Researcher: The target is arsenate reductase 1: MDKKTIYFICTGNSCRSQMAEGWGKEILGEDWNVYSAGIETHGVNPRAIEAMKEVDIDISNHTSDLIDNDILKQSDLVVTLCSDADDNCPILPPNVKKEHWGFEDPAGKEWSEFQRVRDEIKLAIEKFKLR

The starting antibody Fv, with its heavy chain (HC) and light chain (LC) each numbered sequentially, is: VH: QVQLQQSGADLVRPGASVKLSCTASGFPIINHDMHWVKQRPEQGLEWIGRIDPEDGDTKYAPKFQDKATLTADTSSNTAYLQLSSLTSEDTAVYYCGRLLAAKSWGQGTTLTVSS VL: DIVMTQSQKLMSTSVGDRVSITCKASQIVSQRLAWYQQKPGQSPKPLIYLVLLRHTGVPDRFTGSGSGTDFTLTINNVQSDDLADYFCLQFKSDPPTFGAGTKLELK

Modelled complex:
């Protein structure tokens, strides 16, 4: 069976898109190939790794990656996870649908903000699955 | 709205040091590499280096290793480029930004090094 | 360092023409190639990302192509607003390096 492809994009691929990839693989993985990327790279945020570990999802082997043109062309849906990524996202290939799911940036904020954003991303992906 | 506001034009003497600033609004710099680029008339663009404001980690082009010092202050959302032992070769426009993002370059700071 | 060569420093054209600006890398840079536009008195503006992808707001008359070491920015139906300097950038290997630029001017 051909799985659909979802591509989560932040500007730096360090926190929100990594959490989304982690949740997406757990929640959507039966029906979707799940990837994440950044418009630029900034390394995976260690606090994002720790936040996902609290919910038993290991993203320690994830890498911070630039958009890959081959993955992009295969994508059924691109999701930008903040207004900055949405504003800086290049024009996508014609057959790729784009949605914007905005989340606050937890970087530089309290630990509770990482947990809150992690859980908001989970909820958004669960709602998406039910569509 | 994303903006990067760079410090104003500066005229300095050879041998001095200068610190140029770049303040971002519309995004927090802590989760992005901040890049600096030099442009001289007829010489094109040269990458100076980048800083990760979260931990202060820096990378420099070899040409600028002993010329430039990058710092950042996440609380003021500002990146800095310090240039030391100034010579006429340092007369240029200096840009800051996120390099690849469409809305992420500052307006440039003109530095003139003259006796 | 990877050297980026733009062999044409100055190109003269007329409104309505098609122009091709080339950029050659001294080593393979794969998809990690961008194009910038700079008008007099302005900061460089990112134009093309990852060889092929136009940034938002860039007219569709601008197209990027190429692979490996050889890359081209093509401007169809040149407009007076397109008269500028054009730079390629590789970001495969540190330090990122720019081509010396190609100035596009009217005949």
């Amino acid at each position: 069976m051909d799985k659909k492809t979802i591509y989560f994009i932040c500007t730096g691929n360090s926190c929100r898109s990594q959490m989304a990839e982690g949740w997406g693989k757990e929640i959507l993985g039966e029906d979707w190939n799940v990837y994440s990327a950044g418009i630029e790279t900034h390394g995976v945020n260690p606090r994002a790794i720790e936040a996902m570990k609290e919910v038993d999802i290991d993203i320690s082997n994830h890498t911070s990656d630039l958009i890959d043109n081959d993955i992009l062309k295969q994508s059924d849906l691109v999701v930008t996870l903040c207004s900055d990524a949405d504003d800086n996202c290049p024009i996508l290939p014609p057959n790729v649908k784009k949605e914007h799911w905005g989340f606050e940036d937890p970087a530089g904020k309290e630990w509770s903000e990482f947990q809150r954003v992690r859980d908001e991303i989970k909820l958004a992906i669960e709602k998406f699955k039910l569509r | 709205q994303v903006q990067l506001q760079q410090s104003g034009a500066d005229l300095v003497r050879p041998g001095a040091s200068v610190k140029l600033s770049c303040t971002a609004s519309g995004f927090p710099i802590i989760n992005h590499d901040m890049h600096w680029v030099k442009q001289r008339p007829e010489q094109g663009l040269e990458w100076i280096g980048r800083i990760d404001p979260e931990d202060g980690d820096t990378k420099y082009a070899p040409k600028f290793q002993d010329k430039a010092t990058l710092t950042a202050d996440t609380s003021s959302n500002t990146a800095y480029l310090q240039l030391s032992s100034l010579t006429s070769e340092d007369t240029a426009v200096y840009y800051c930004g996120r390099l690849l993002a469409a809305k992420s370059w500052g307006q440039g700071t003109t530095l003139t090094v003259s006796s | 360092d990877i050297v980026m060569t733009q062999s044409q420093k100055l190109m003269s054209t007329s409104v309505g023409d098609r122009v091709s600006i080339t950029c050659k890398a001294s080593q393979i840079v794969s998809q990690r190639l961008a194009w910038y536009q700079q008008k007099p008195g302005q900061s460089p503006k990112p134009l093309i990302y990852l060889v092929l992808l136009r940034h938002t707001g860039v007219p569709d008359r601008f197209t990027g192509s190429g692979s490996g070491t050889d890359f081209t920015l093509t401007i169809n139906n040149v407009q007076s607003d397109d008269l500028a300097d054009y730079f390629c950038l590789q970001f495969k290997s540190d330090p990122p390096t720019f081509g010396a630029g190609t100035k596009l001017e009217l005949k």

Modeller: All structures and binding effects here are computed, not measured.

Researcher: Is it true that A to N at HC position 101 would leave binding unaffected?

Modeller: No, predicted binding drops sharply. HC A101, in CDR-H3, rests against target N88. The asparagine mutant has no reliable pose, so I can only infer that a larger, polar group fits poorly.

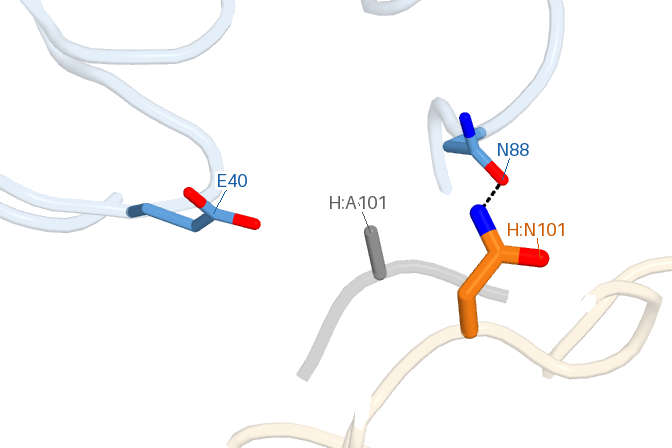
HC A to N at position 101 near target E40 and N88, with the old side chain gray, the new one orange and target residues blue. In every panel, a dashed line is a polar contact in that particular model; the description keeps to bonds found in a majority of the models.

Researcher: Should I expect A to E at that position to leave binding intact, or change it?

Modeller: Change it, much for the worse, in the prediction. Again no dependable pose emerges. Glutamate adds bulk and a negative charge near target E40, and either could be costly.

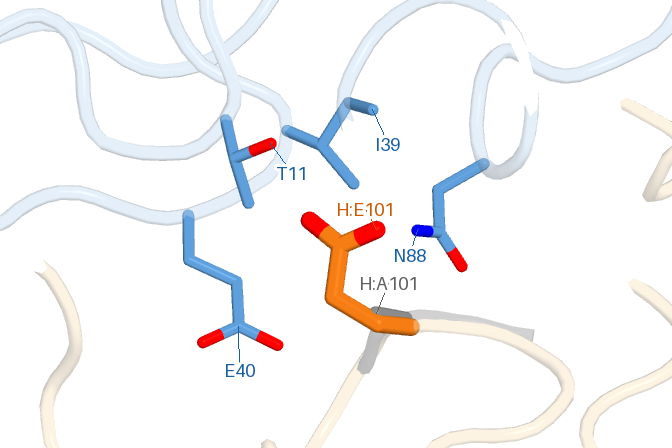
HC A to E at position 101, overlaid on the earlier pose, with target T11, I39, E40 and N88.

Researcher: Tell me whether L to R at HC position 99 affects binding.

Modeller: It seems to: modelled binding weakens. This CDR-H3 leucine only grazes target E40. Arginine forms a salt bridge with target D87 and hydrogen bonds to the backbone of D86 and D87, but sits near the target's positive K98. The pose also changes, so these bonds may come at the expense of a better arrangement.

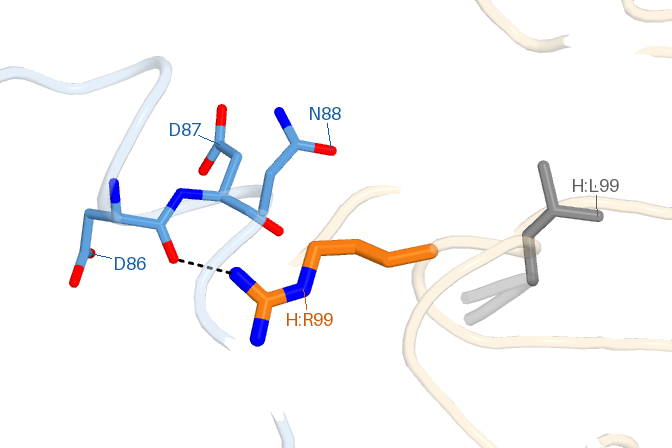
HC L to R at position 99, with the old binder overlaid on the new pose beside target D86, D87 and N88.

Researcher: Would D to P at HC position 52 leave binding unaffected?

Modeller: No, computed binding falls steeply, and the pose becomes uncertain. HC D52 lies against target H42 and hydrogen bonds to it. Proline cannot make that side-chain bond, and its ring may distort CDR-H2.

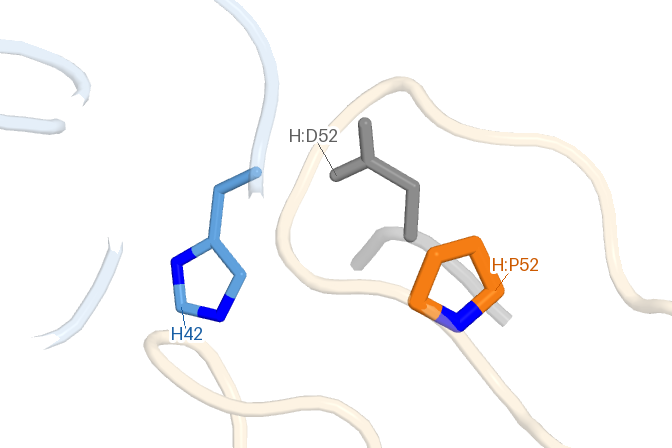
HC D to P at position 52, with target H42.

Researcher: Should I expect N to A at HC position 31 to change binding?

Modeller: It is predicted to stay about the same. This CDR-H1 residue hydrogen bonds to target H42 through its own backbone, which alanine does too. With no gain, the parent sequence stays.

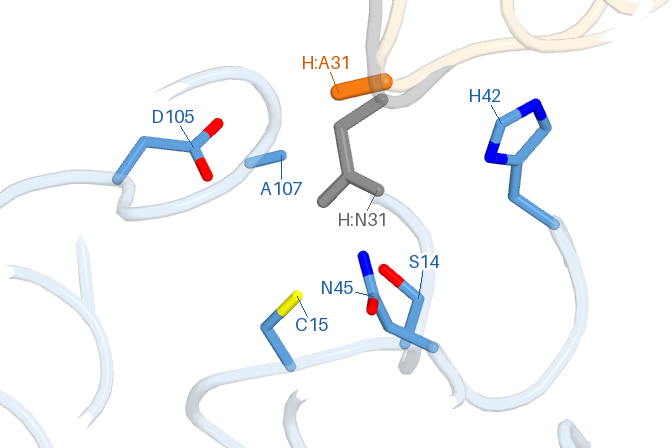
HC N to A at position 31, with target residues including H42 and D105.

Researcher: Tell me whether A to F at HC position 101 affects binding.

Modeller: It seems to: predicted binding weakens. The ring keeps the contact with target N88 and also reaches T11, I39 and E40, yet that brings no benefit. All three larger replacements trail alanine, suggesting limited room, with the polar ones tolerated least.

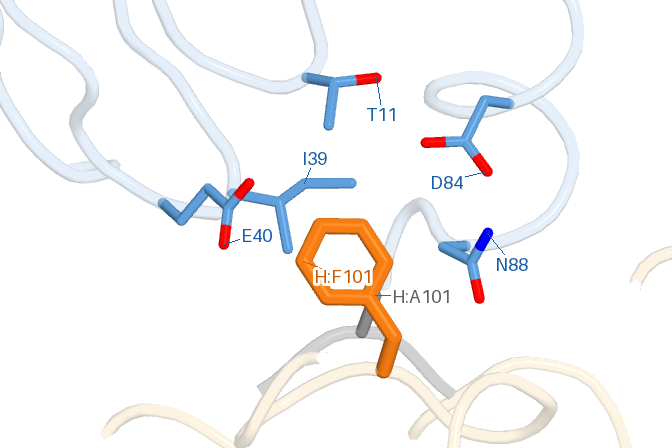
HC A to F at position 101, with target T11, I39, E40, D84 and N88.

Researcher: Is it true that F to N at HC position 27 would leave binding unaffected?

Modeller: No, modelled binding rises, and this mutant becomes the parent sequence. Both side chains at this CDR-H1 position only brush target D84. Elsewhere, HC H32 loses contact with target T11, and HC D52 with target H42. The contacts don't explain the gain.

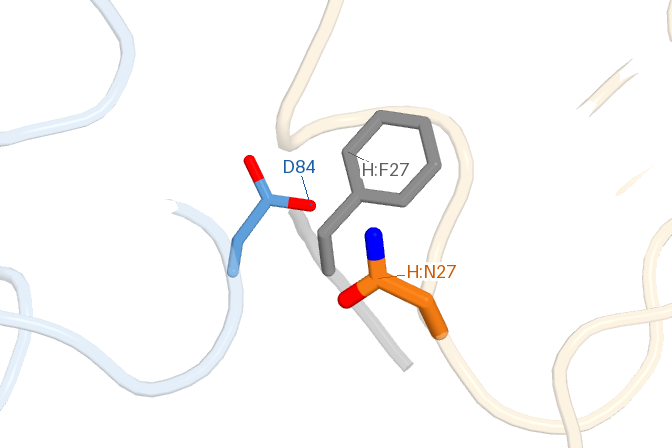
HC F to N at position 27, with target D84.

Researcher: Should I expect H to S at LC position 55 to leave binding intact?

Modeller: Expect a change for the worse. Either residue in this CDR-L2 spot hardly reaches target I91. HC D33 gains contact with target E40, while LC Y49 loses its packing against target P90. Perhaps histidine helps hold that tyrosine in place.

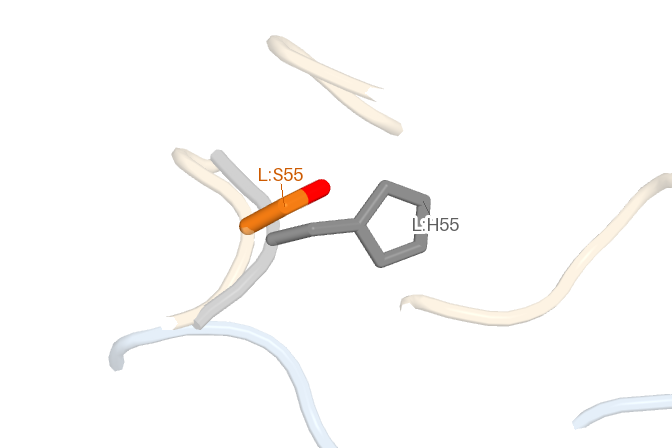
LC H to S at position 55, with no target residue close enough to be drawn.

Researcher: Tell me whether T to P at LC position 56 affects binding.

Modeller: It seems to: computed binding improves. In the parent sequence, this CDR-L2 threonine only skims target C89 and I91. Proline settles against C89, and HC D52 regains its hydrogen bond to target H42. A rigid, nonpolar ring plausibly suits this largely hydrophobic target loop. The mutation is carried forward.

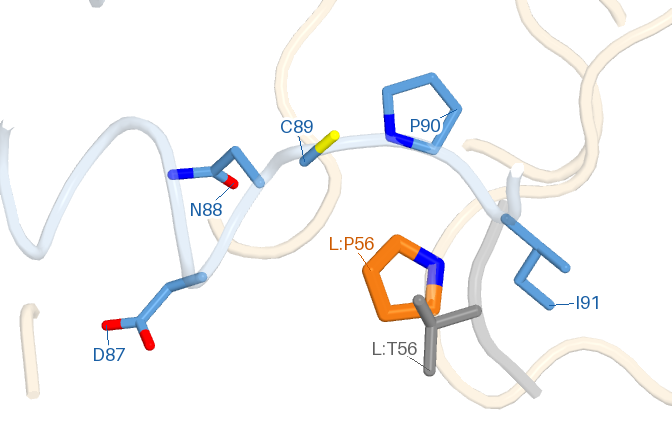
LC T to P at position 56, with target D87, N88, C89, P90 and I91.

Researcher: Would N to D at HC position 31 leave binding unaffected?

Modeller: Yes, essentially, according to the prediction. The asparagine now just grazes target D105. Aspartate puts a like charge near it, and LC Y49 loses packing against target I39, without evident cost. This position seems tolerant, and the parent sequence is unchanged.

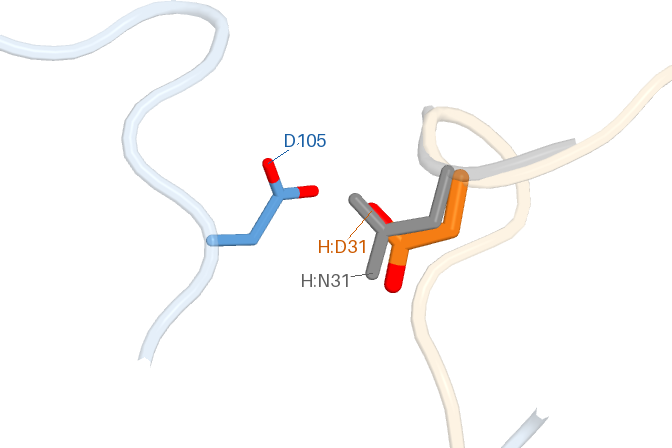
HC N to D at position 31, with target D105.

Researcher: Should I expect L to G at HC position 100 to preserve binding, or change it?

Modeller: Change it: predicted binding is far weaker, with no trustworthy pose. The leucine has only marginal contact with target I39 in the parent sequence, too little to explain this. Glycine may leave a cavity or make CDR-H3 too flexible.

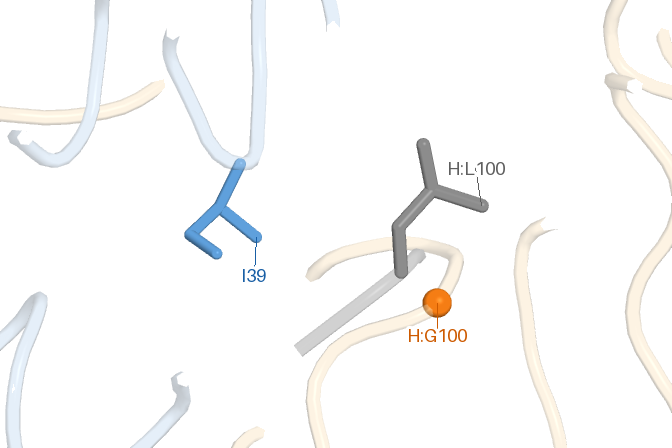
HC L to G at position 100, overlaid on the earlier pose, with target I39.

Researcher: Tell me whether L to G at LC position 50 affects binding.

Modeller: It seems to: modelled binding weakens greatly. Glycine keeps this CDR-L2 residue's backbone hydrogen bond to target N69 but loses its packing against I67. LC Y49 also lets go of target I39, and HC D52 loses its bond to target H42. HC D33 gains a backbone hydrogen bond to target E40, though that brings like charges together. The hydrophobic side chain probably steadies the wider interface.

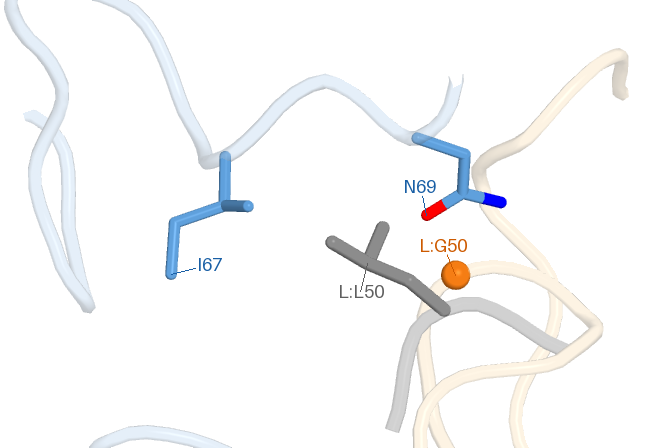
LC L to G at position 50, with target I67 and N69.

Researcher: Is it true that K to Y at LC position 92 would leave binding unaffected?

Modeller: No, computed binding drops. Neither side chain at this CDR-L3 position contacts the target consistently. LC Y49 loses packing against target I39, but the aspartate mutant at HC position 31 did so harmlessly, so the cause is unclear.

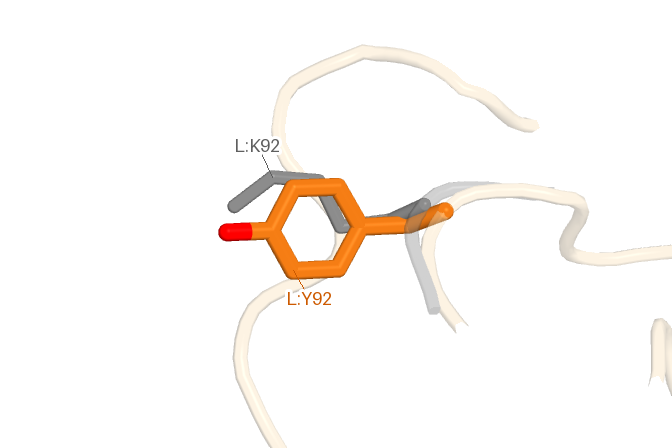
LC K to Y at position 92, with no target residue close enough to be drawn.

Researcher: Should I expect F to Y at LC position 91 to leave binding intact?

Modeller: Expect it to be much weaker. Both rings at this CDR-L3 site lie against target L66, but LC Y49 loses its packing and hydrogen bond with target I39, and HC D52 its bond to target H42. LC R32 gains a hydrogen bond to target I67's backbone, and HC D33 makes a backbone bond to the like-charged target E40. The added hydroxyl may fit badly in a nonpolar spot and shift its surroundings.

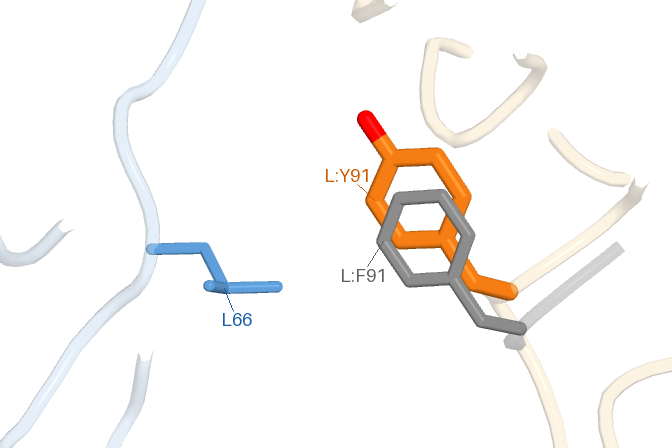
LC F to Y at position 91, with target L66.

Researcher: Tell me whether L to I at LC position 50 affects binding.

Modeller: It seems to: predicted binding improves, making this the parent sequence. Isoleucine keeps the packing against target I67 and the backbone hydrogen bond to N69, and now presses against N69 as well. LC Y49 also gains contact with target I67. Branching closer to the backbone may fill the space that glycine left empty better than leucine does.

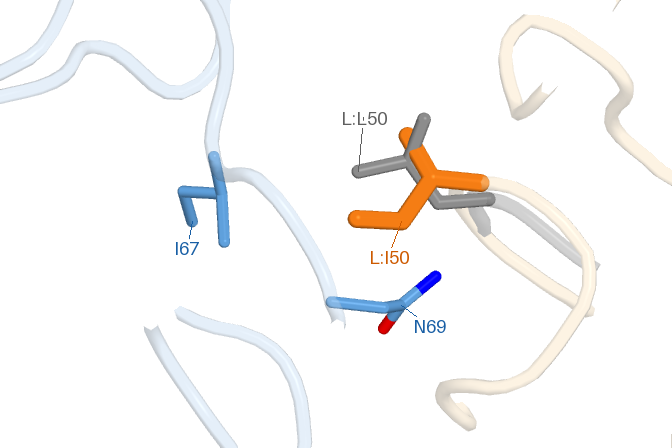
LC L to I at position 50, with target I67 and N69.

Researcher: Would D to N at HC position 33 leave binding unaffected?

Modeller: No, modelled binding falls sharply, and the mutant cannot be placed with confidence. This CDR-H1 aspartate scarcely reaches target H42 in the parent sequence, so direct contact explains little. Asparagine is similar in size, suggesting that the charge or hydrogen-bonding pattern matters.

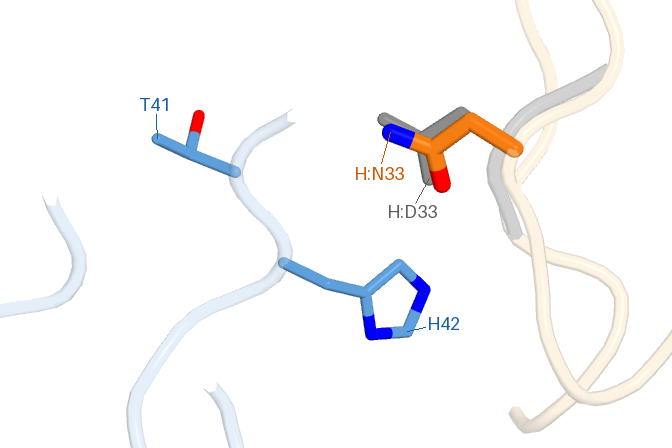
HC D to N at position 33, overlaid on the earlier pose, with target T41 and H42.

Researcher: Which design is best overall?

Modeller: The one combining F to N at HC position 27, T to P at LC position 56 and L to I at LC position 50. It has a confidently modelled interface and is predicted to bind far better than the start: VH: QVQLQQSGADLVRPGASVKLSCTASGNPIINHDMHWVKQRPEQGLEWIGRIDPEDGDTKYAPKFQDKATLTADTSSNTAYLQLSSLTSEDTAVYYCGRLLAAKSWGQGTTLTVSS VL: DIVMTQSQKLMSTSVGDRVSITCKASQIVSQRLAWYQQKPGQSPKPLIYIVLLRHPGVPDRFTGSGSGTDFTLTINNVQSDDLADYFCLQFKSDPPTFGAGTKLELK

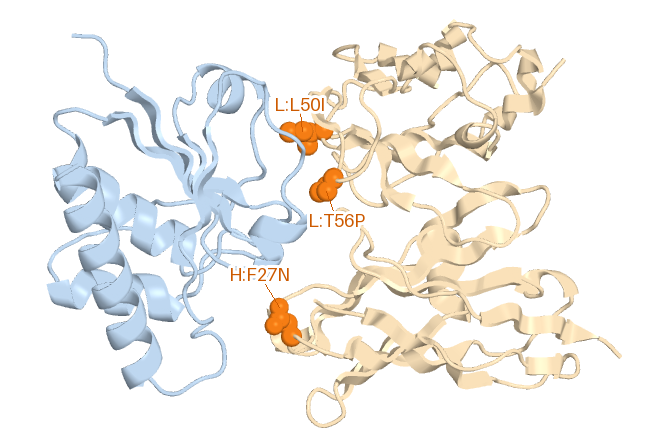
The final complex, with the target pale blue, the binder pale orange and side chains that differ from the start as orange spheres.

Researcher: What does this target want from a binder?

Modeller: The predictions favor close nonpolar packing, much of it from the LC. Aromatic Y49 covers target I39, I67 and P90, branched I50 meets target I67 and N69, L53 meets target L72 and P90, and P56 meets target C89. LC F91 and R32 lie against target L66. Hydrogen bonds accompany this packing, from LC Q31 and I50 to target N69, and from LC Y49 and R54 to the backbones of target I39 and I91, respectively.

On the HC, positive R98 pairs with target E40 and D84, H32 rests on target T11, and the backbone of A102 bonds to target N88. The predictions prefer a small alanine at HC 101, leucines at 99 and 100, aspartates at 33 and 52, and asparagine over phenylalanine at 27, while 31 is tolerant.

They disfavor larger side chains at HC 101, glycine at HC 100 or LC 50, a hydroxyl on the ring at LC 91, and the tested replacements of LC H55 and K92, despite how little those two touch the target.